# A nanobody against the DUF6933 domain of Gimesia panareensis

A tyrosine in a target loop is the only aromatic residue at this site on the DUF6933 domain-containing protein from Gimesia panareensis. Nearby helices present leucines, serines and an arginine. Structures and outcomes here are computed, not measured, with each effect resting on how a predicted interface is rated.

Target: MIFRLTHKLNQKLKTGSLDHLALDQNPFADWSCRLFSADRRQYILLSNTCSLYSCVMPGKGNPDAETFVENALDCLRDFTANDAHQWAFRNFIDPDRETVHFSKALNRSVTTSMNQLVECAQDLLIDNRLPPHEVGYRLNEHLLSCIAATKSDGYGTPRDAFQRMVDAKQVELET

Starting nanobody: DVQLVESGGGLVQPGGSLRLSCAASESTLEDSTIAWYRQGPGEQRELVAVILAIGLALYADSVKGRFTISRDNAKNMVYLLMSNLRPEDTAVYYCNRKNSGPWGQGTQVTVSS

Computed backbone of the complex, before any changes:
Amino acid sequence: MIFRLTHKLNQKLKTGSLDHLALDQNPFADWSCRLFSADRRQYILLSNTCSLYSCVMPGKGNPDAETFVENALDCLRDFTANDAHQWAFRNFIDPDRETVHFSKALNRSVTTSMNQLVECAQDLLIDNRLPPHEVGYRLNEHLLSCIAATKSDGYGTPRDAFQRMVDAKQVELET
Amino acid sequence: DVQLVESGGGLVQPGGSLRLSCAASESTLEDSTIAWYRQGPGEQRELVAVILAIGLALYADSVKGRFTISRDNAKNMVYLLMSNLRPEDTAVYYCNRKNSGPWGQGTQVTVSS
Repeated sequence: MIFRLTHKLNQKLKTGSLDHLALDQNPFADWSCRLFSADRRQYILLSNTCSLYSCVMPGKGNPDAETFVENALDCLRDFTANDAHQWAFRNFIDPDRETVHFSKALNRSVTTSMNQLVECAQDLLIDNRLPPHEVGYRLNEHLLSCIAATKSDGYGTPRDAFQRMVDAKQVELET
Repeated sequence: DVQLVESGGGLVQPGGSLRLSCAASESTLEDSTIAWYRQGPGEQRELVAVILAIGLALYADSVKGRFTISRDNAKNMVYLLMSNLRPEDTAVYYCNRKNSGPWGQGTQVTVSS
């Protein structure tokens, strides 16, 4: 399992020097993490590196890497369970928790995409006054309306991309 | 950075197809979120599609299932493939890095019989 940290998040978690790891062979076990602020509170964005399927957790209560991993996995468990993805968590995310690596961002494309997600998350937390545990569902299904400031939903969402990963694994197991 | 250059527009019959191109001459598009917009006669500019730097594509409801945004990083290009075109798709089409200026000249798409 790989958690990819920004410089600021690594300073908070005190993991030391970060390597630049290739994408995890299990795409469900690769998560890009971003520390950000909204309305004077700290939050952490957790995004699946391959799909941008995301959840948001409080930044507070993460003093070190071990506590962060526990909190992040608890957040992912609860989030996926409430989004009909408990099977993916139980079978492809949770089993890889035994071996955790910290890394730099995969590439600039992921970093740039994460910047867009953070801007949307800030708008949801500040302007829409959403609690952090609801922000991920909006990012995953309504990203276009956040980017475009439109009330219409778009298509091709992070949830759709994550669902395609789940469907591809189902086909693989059936063959 | 400089404005992006749109091309590939033209006159097409209803049900036809076109592929629009978005090019940059002096910078890479690889690290950019690129959006296509359109502006019909007497209308405000509206978002049509977005492609994130990672390749995730997002579409407005009005074009779902008919339009496909894509990127070719080797050619430093972003494309909008428009299929099953309707008269309502008649507009000047623009591409942009961040939903804001500077805007290019755009490319005219006209759908009429």

Numbering is sequential along each chain, not by an antibody scheme. Every step edits the nanobody and is compared with the reference, the best design so far.

## CDR2 and CDR3

Problem 1. Characterise the binding outcome of V50W with N99R.

Solution. Predicted binding is greatly impaired. V50 in CDR2 rests against target L144, while N99 in CDR3 has no stable partner. The variant cannot be placed confidently. Tryptophan may be too bulky, but arginine could also be responsible.

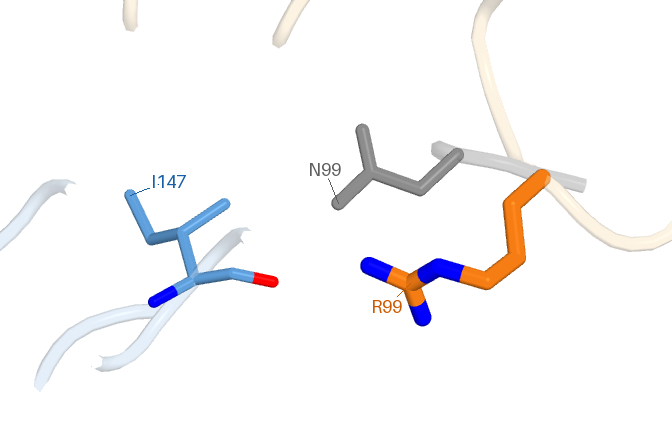
N99R overlaid on the reference pose near target I147, with the old side chain gray, the new one orange and the target's residues blue. Throughout, dashed lines are the polar contacts of just the one model drawn; the text counts only contacts that most of the models share.

Problem 2. Is the A57P, K98M variant predicted to be the better binder?

Solution. Yes, and it becomes the reference. In CDR3, K98 had no lasting contact, whereas M98 meets target I147 and A148, plausible partners for a nonpolar chain. Position 57 in CDR2 only grazes target Y155 and G156, before and after. Framework D61 gains hydrogen bonds to target S152 and G154. Neither edit can take sole credit.

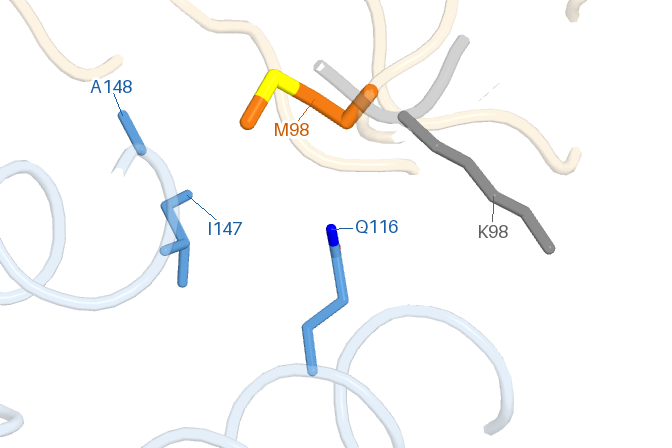
K98M beside target Q116, I147 and A148.

Problem 3. How do V50Y and Y59R affect the bound state?

Solution. The modelled bound state is severely destabilised. Besides V50's contact with target L144, the reference has CDR2's Y59 lying against target Y155, their backbones hydrogen-bonded. No reliable pose remains. Crowding at 50 or losing the ring at 59 could explain this.

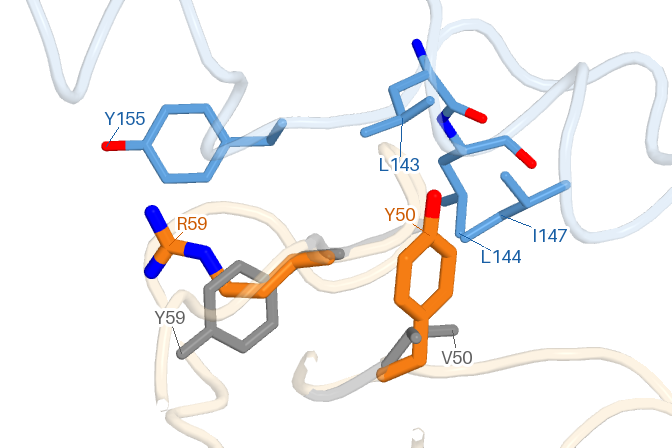
Y59R and V50Y overlaid on the reference pose near target L144 and Y155.

## The helix from target R108 to Q116

Problem 4. Do L52F and A53S leave affinity intact?

Solution. No, predicted affinity drops sharply. In CDR2, the binder's L52 brushes target residues including S113, Q116 and I147, and A53 sits against target S109 and T112. The variant's placement is uncertain. A ring may not fit at 52, though the serine's effect cannot be separated.

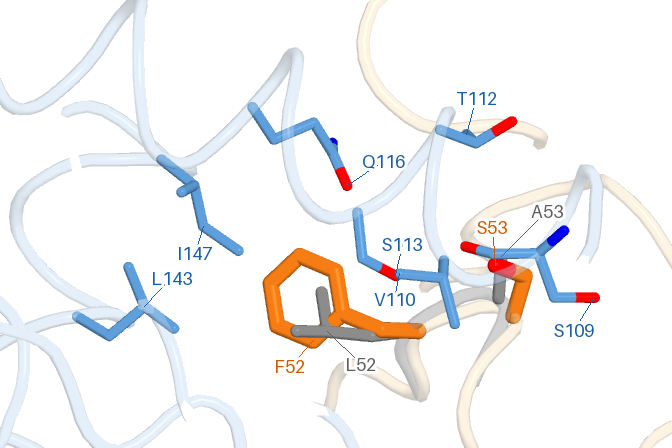
L52F and A53S overlaid on the reference pose near target S109, T112, S113 and I147.

Problem 5. Could you check whether the D31H, A53G version outperforms the reference?

Solution. They are predicted to be on par, so the reference stays. In CDR1, H31 gives up D31's salt bridge to target R108 and backbone hydrogen bond to target T112, but still touches R108 and hydrogen-bonds to target S109. G53 trades alanine's packing for backbone hydrogen bonds to target S109 and S113. Binder E30 and T33 lose hydrogen bonds to target S109 and Q116 respectively. Gains and losses seem to cancel.

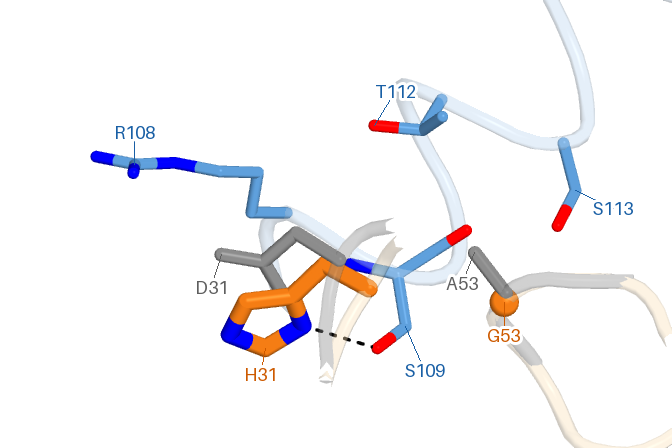
D31H and A53G beside target R108, S109, T112 and S113.

## CDR2 between the helices and the loop

Problem 6. What does L58H do to binding?

Solution. It greatly weakens predicted binding. L58 in CDR2 nestles against target L143 and L144, and with histidine no dependable pose emerges. This lone edit suggests that the leucine pair is a poor home for a polar ring.

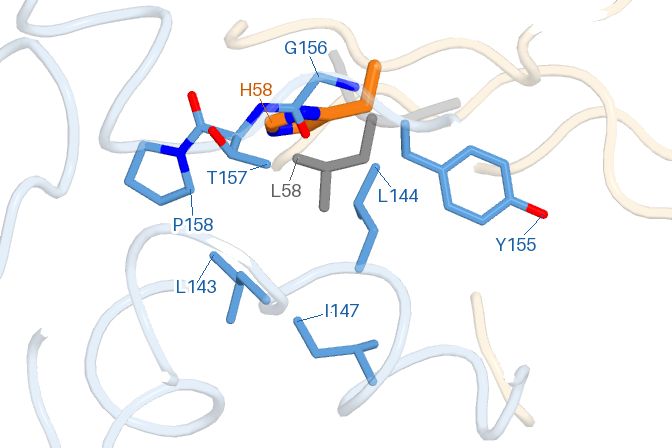
L58H beside target L143, L144 and I147.

Problem 7. Characterise the outcome of A53N with Y59S.

Solution. Predicted binding is badly impaired. A53's contacts with target S109 and T112 and Y59's pairing with target Y155 give way to an uncertain pose. Serine could still form the backbone bond, but offers little surface to the target's ring. Asparagine may also fit poorly against the helix.

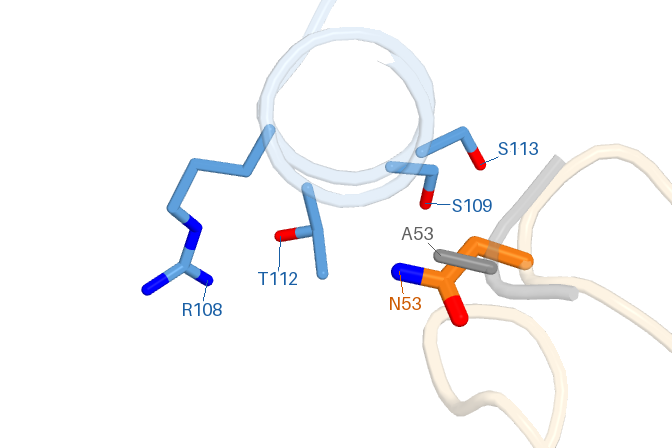
A53N beside target S109, T112 and S113.

Problem 8. Is the L56I, Y59M variant predicted to bind better?

Solution. No, it is predicted to be worse. L56 in CDR2 touches target P158, and Y59 pairs with target Y155, but the variant has no trustworthy placement. Both replacements are hydrophobic, so shape may matter at one or both positions.

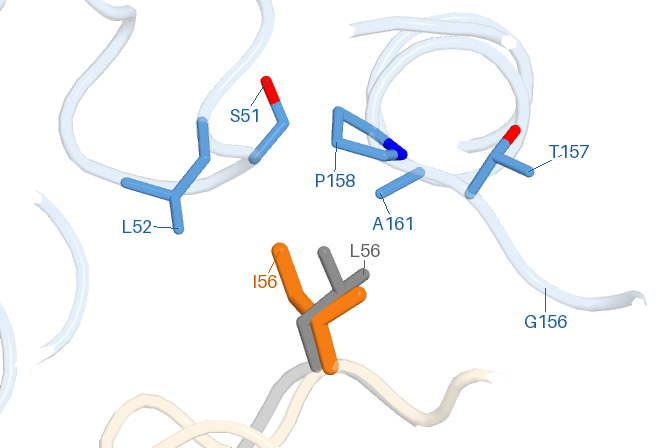
L56I beside target L52, T157, P158 and A161.

Problem 9. How do A53P and L56F affect the bound state?

Solution. The modelled bound state is stabilised, and this becomes the reference. Where L56 reached only target P158, F56 also meets target S51, L52, T157 and A161, apparently filling a largely nonpolar hollow. P53 keeps target S109 and T112 and adds S113. The gain, which belongs to the pair, comes despite binder E30 and D31 losing backbone hydrogen bonds to the helix.

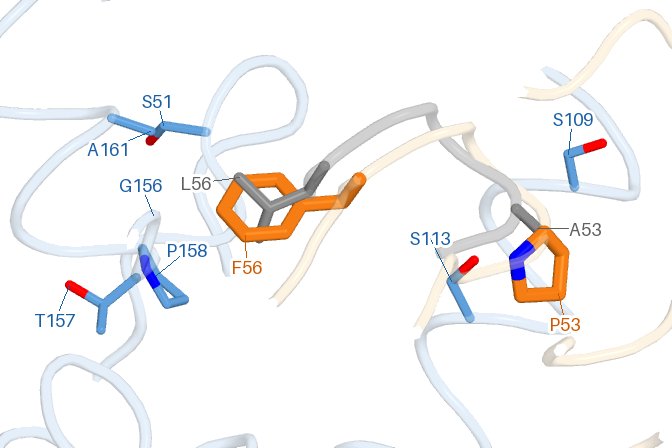
L56F and A53P beside target S51, S109, S113, P158 and A161.

Problem 10. Do D31S and P53R leave affinity intact?

Solution. No, predicted affinity falls steeply, and the pose becomes doubtful. Serine cannot keep D31's salt bridge to target R108, and arginine replaces a compact proline against target S109, T112 and S113. Since step 5 tolerated losing the bridge, arginine is the likelier culprit, though it is not tested alone.

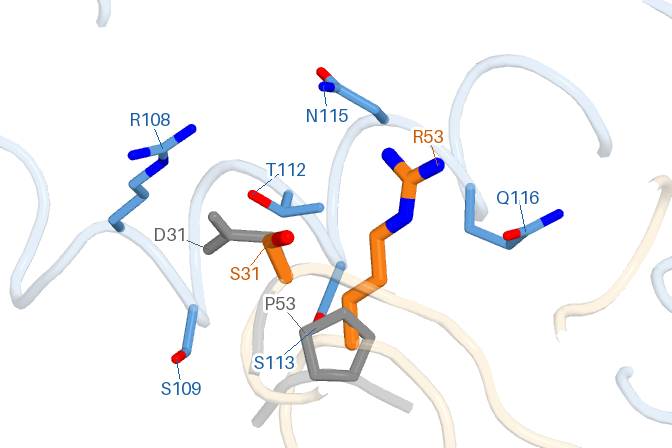
P53R and D31S overlaid on the reference pose near target R108, S109, T112 and S113.

## The surfaces around target L144 and P158

Problem 11. Is the M98V version a better binder than the reference?

Solution. Yes, it is predicted to be better and becomes the reference. Valine touches target I147 and A148 just as methionine did, so these contacts do not explain the gain. Elsewhere, framework L47 picks up target T150 and binder L52 settles against target S113. The shorter chain may allow closer seating.

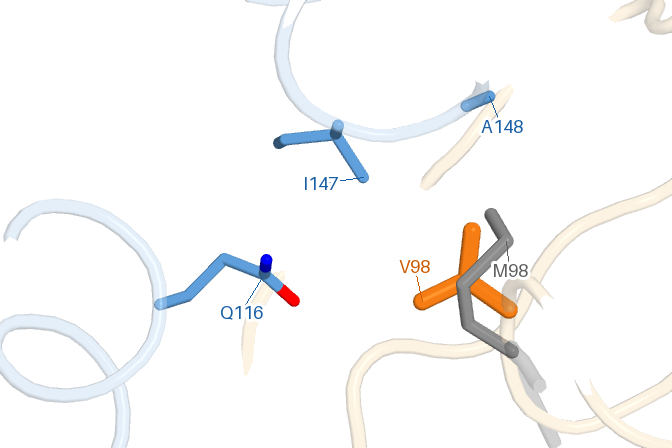
M98V beside target Q116, I147 and A148.

Problem 12. What do L58N and V98D do to binding?

Solution. They weaken predicted binding drastically, leaving no credible pose. L58 covered target L143 and L144, and V98 covered target I147 and A148. Burying an amide or a carboxylate against such nonpolar groups is probably costly, and either edit might suffice.

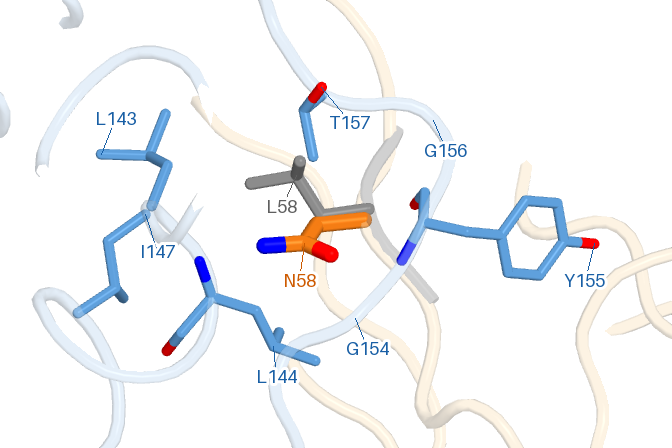
L58N overlaid on the reference pose near target L143, L144 and I147.

Problem 13. Characterise the binding outcome of F56L.

Solution. Predicted binding is heavily impaired. F56 spans target L52, G156, T157, P158 and A161, while leucine retains only P158. Binder V98 also loses target A148. This reversion isolates the phenylalanine's value in the present design, probably as a filler of the hollow.

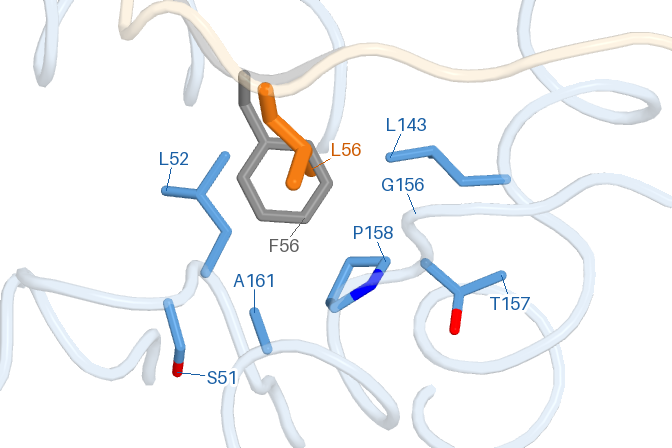
F56L beside target L52, G156, T157, P158 and A161.

Problem 14. Is the V50L, L58E variant predicted to bind better?

Solution. No, it is predicted to be far worse. V50 and L58 share target L144, with L58 also on target L143, and the variant finds no convincing pose. A charge on these leucines likely hurts, consistent with steps 6 and 12. Leucine's effect at 50 remains unresolved.

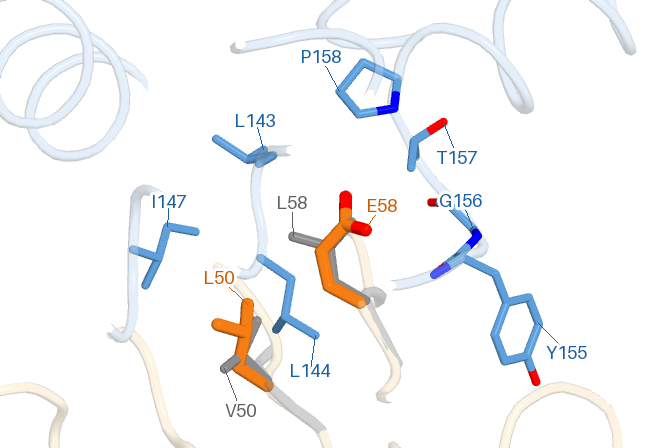
L58E and V50L overlaid on the reference pose near target L143 and L144.

Problem 15. How does F56K affect the bound state?

Solution. The modelled bound state is strongly destabilised. Lysine abandons the ring's contacts and merely skims target S51. The pose shifts: binder V50 and L52 gain target I147 and Q116 respectively, but binder Y59 loses its backbone bond to target Y155, and the contacts added in step 11 vanish. A flexible, charged chain seems unsuited to this hollow.

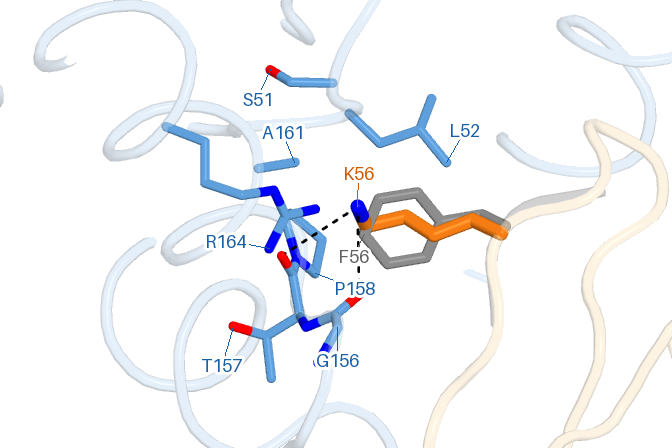
F56K beside target S51, L52, P158, A161 and R164.

## What this target wants

The best design comes from step 11 and carries A53P, L56F, A57P and K98V. It is predicted to bind far better than the start, with moderate confidence in its interface.

Final nanobody: DVQLVESGGGLVQPGGSLRLSCAASESTLEDSTIAWYRQGPGEQRELVAVILPIGFPLYADSVKGRFTISRDNAKNMVYLLMSNLRPEDTAVYYCNRVNSGPWGQGTQVTVSS

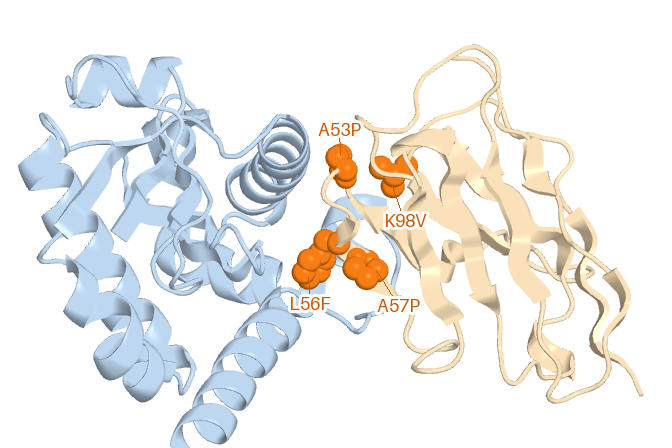
The final complex, with the target pale blue, the binder pale orange and side chains that differ from the start as orange spheres.

The predictions favor a hydrophobic interface led by CDR2. The clearest preferences are phenylalanine at binder position 56, by target L52, P158 and A161; leucine at 58, on target L143 and L144; and a compact nonpolar valine at 98, on target I147 and A148. Binder L47 and I54, never edited, add further packing.

Paired edits more tentatively support keeping binder V50 on target L144, Y59 against target Y155, and a compact proline or glycine at 53. Binder D31's salt bridge appears replaceable, at least alongside G53.

The predictions argue against leucine or lysine at binder position 56, polar or charged side chains at 58 and, less certainly, charge at 98 or extra bulk at 50, 52 and 53.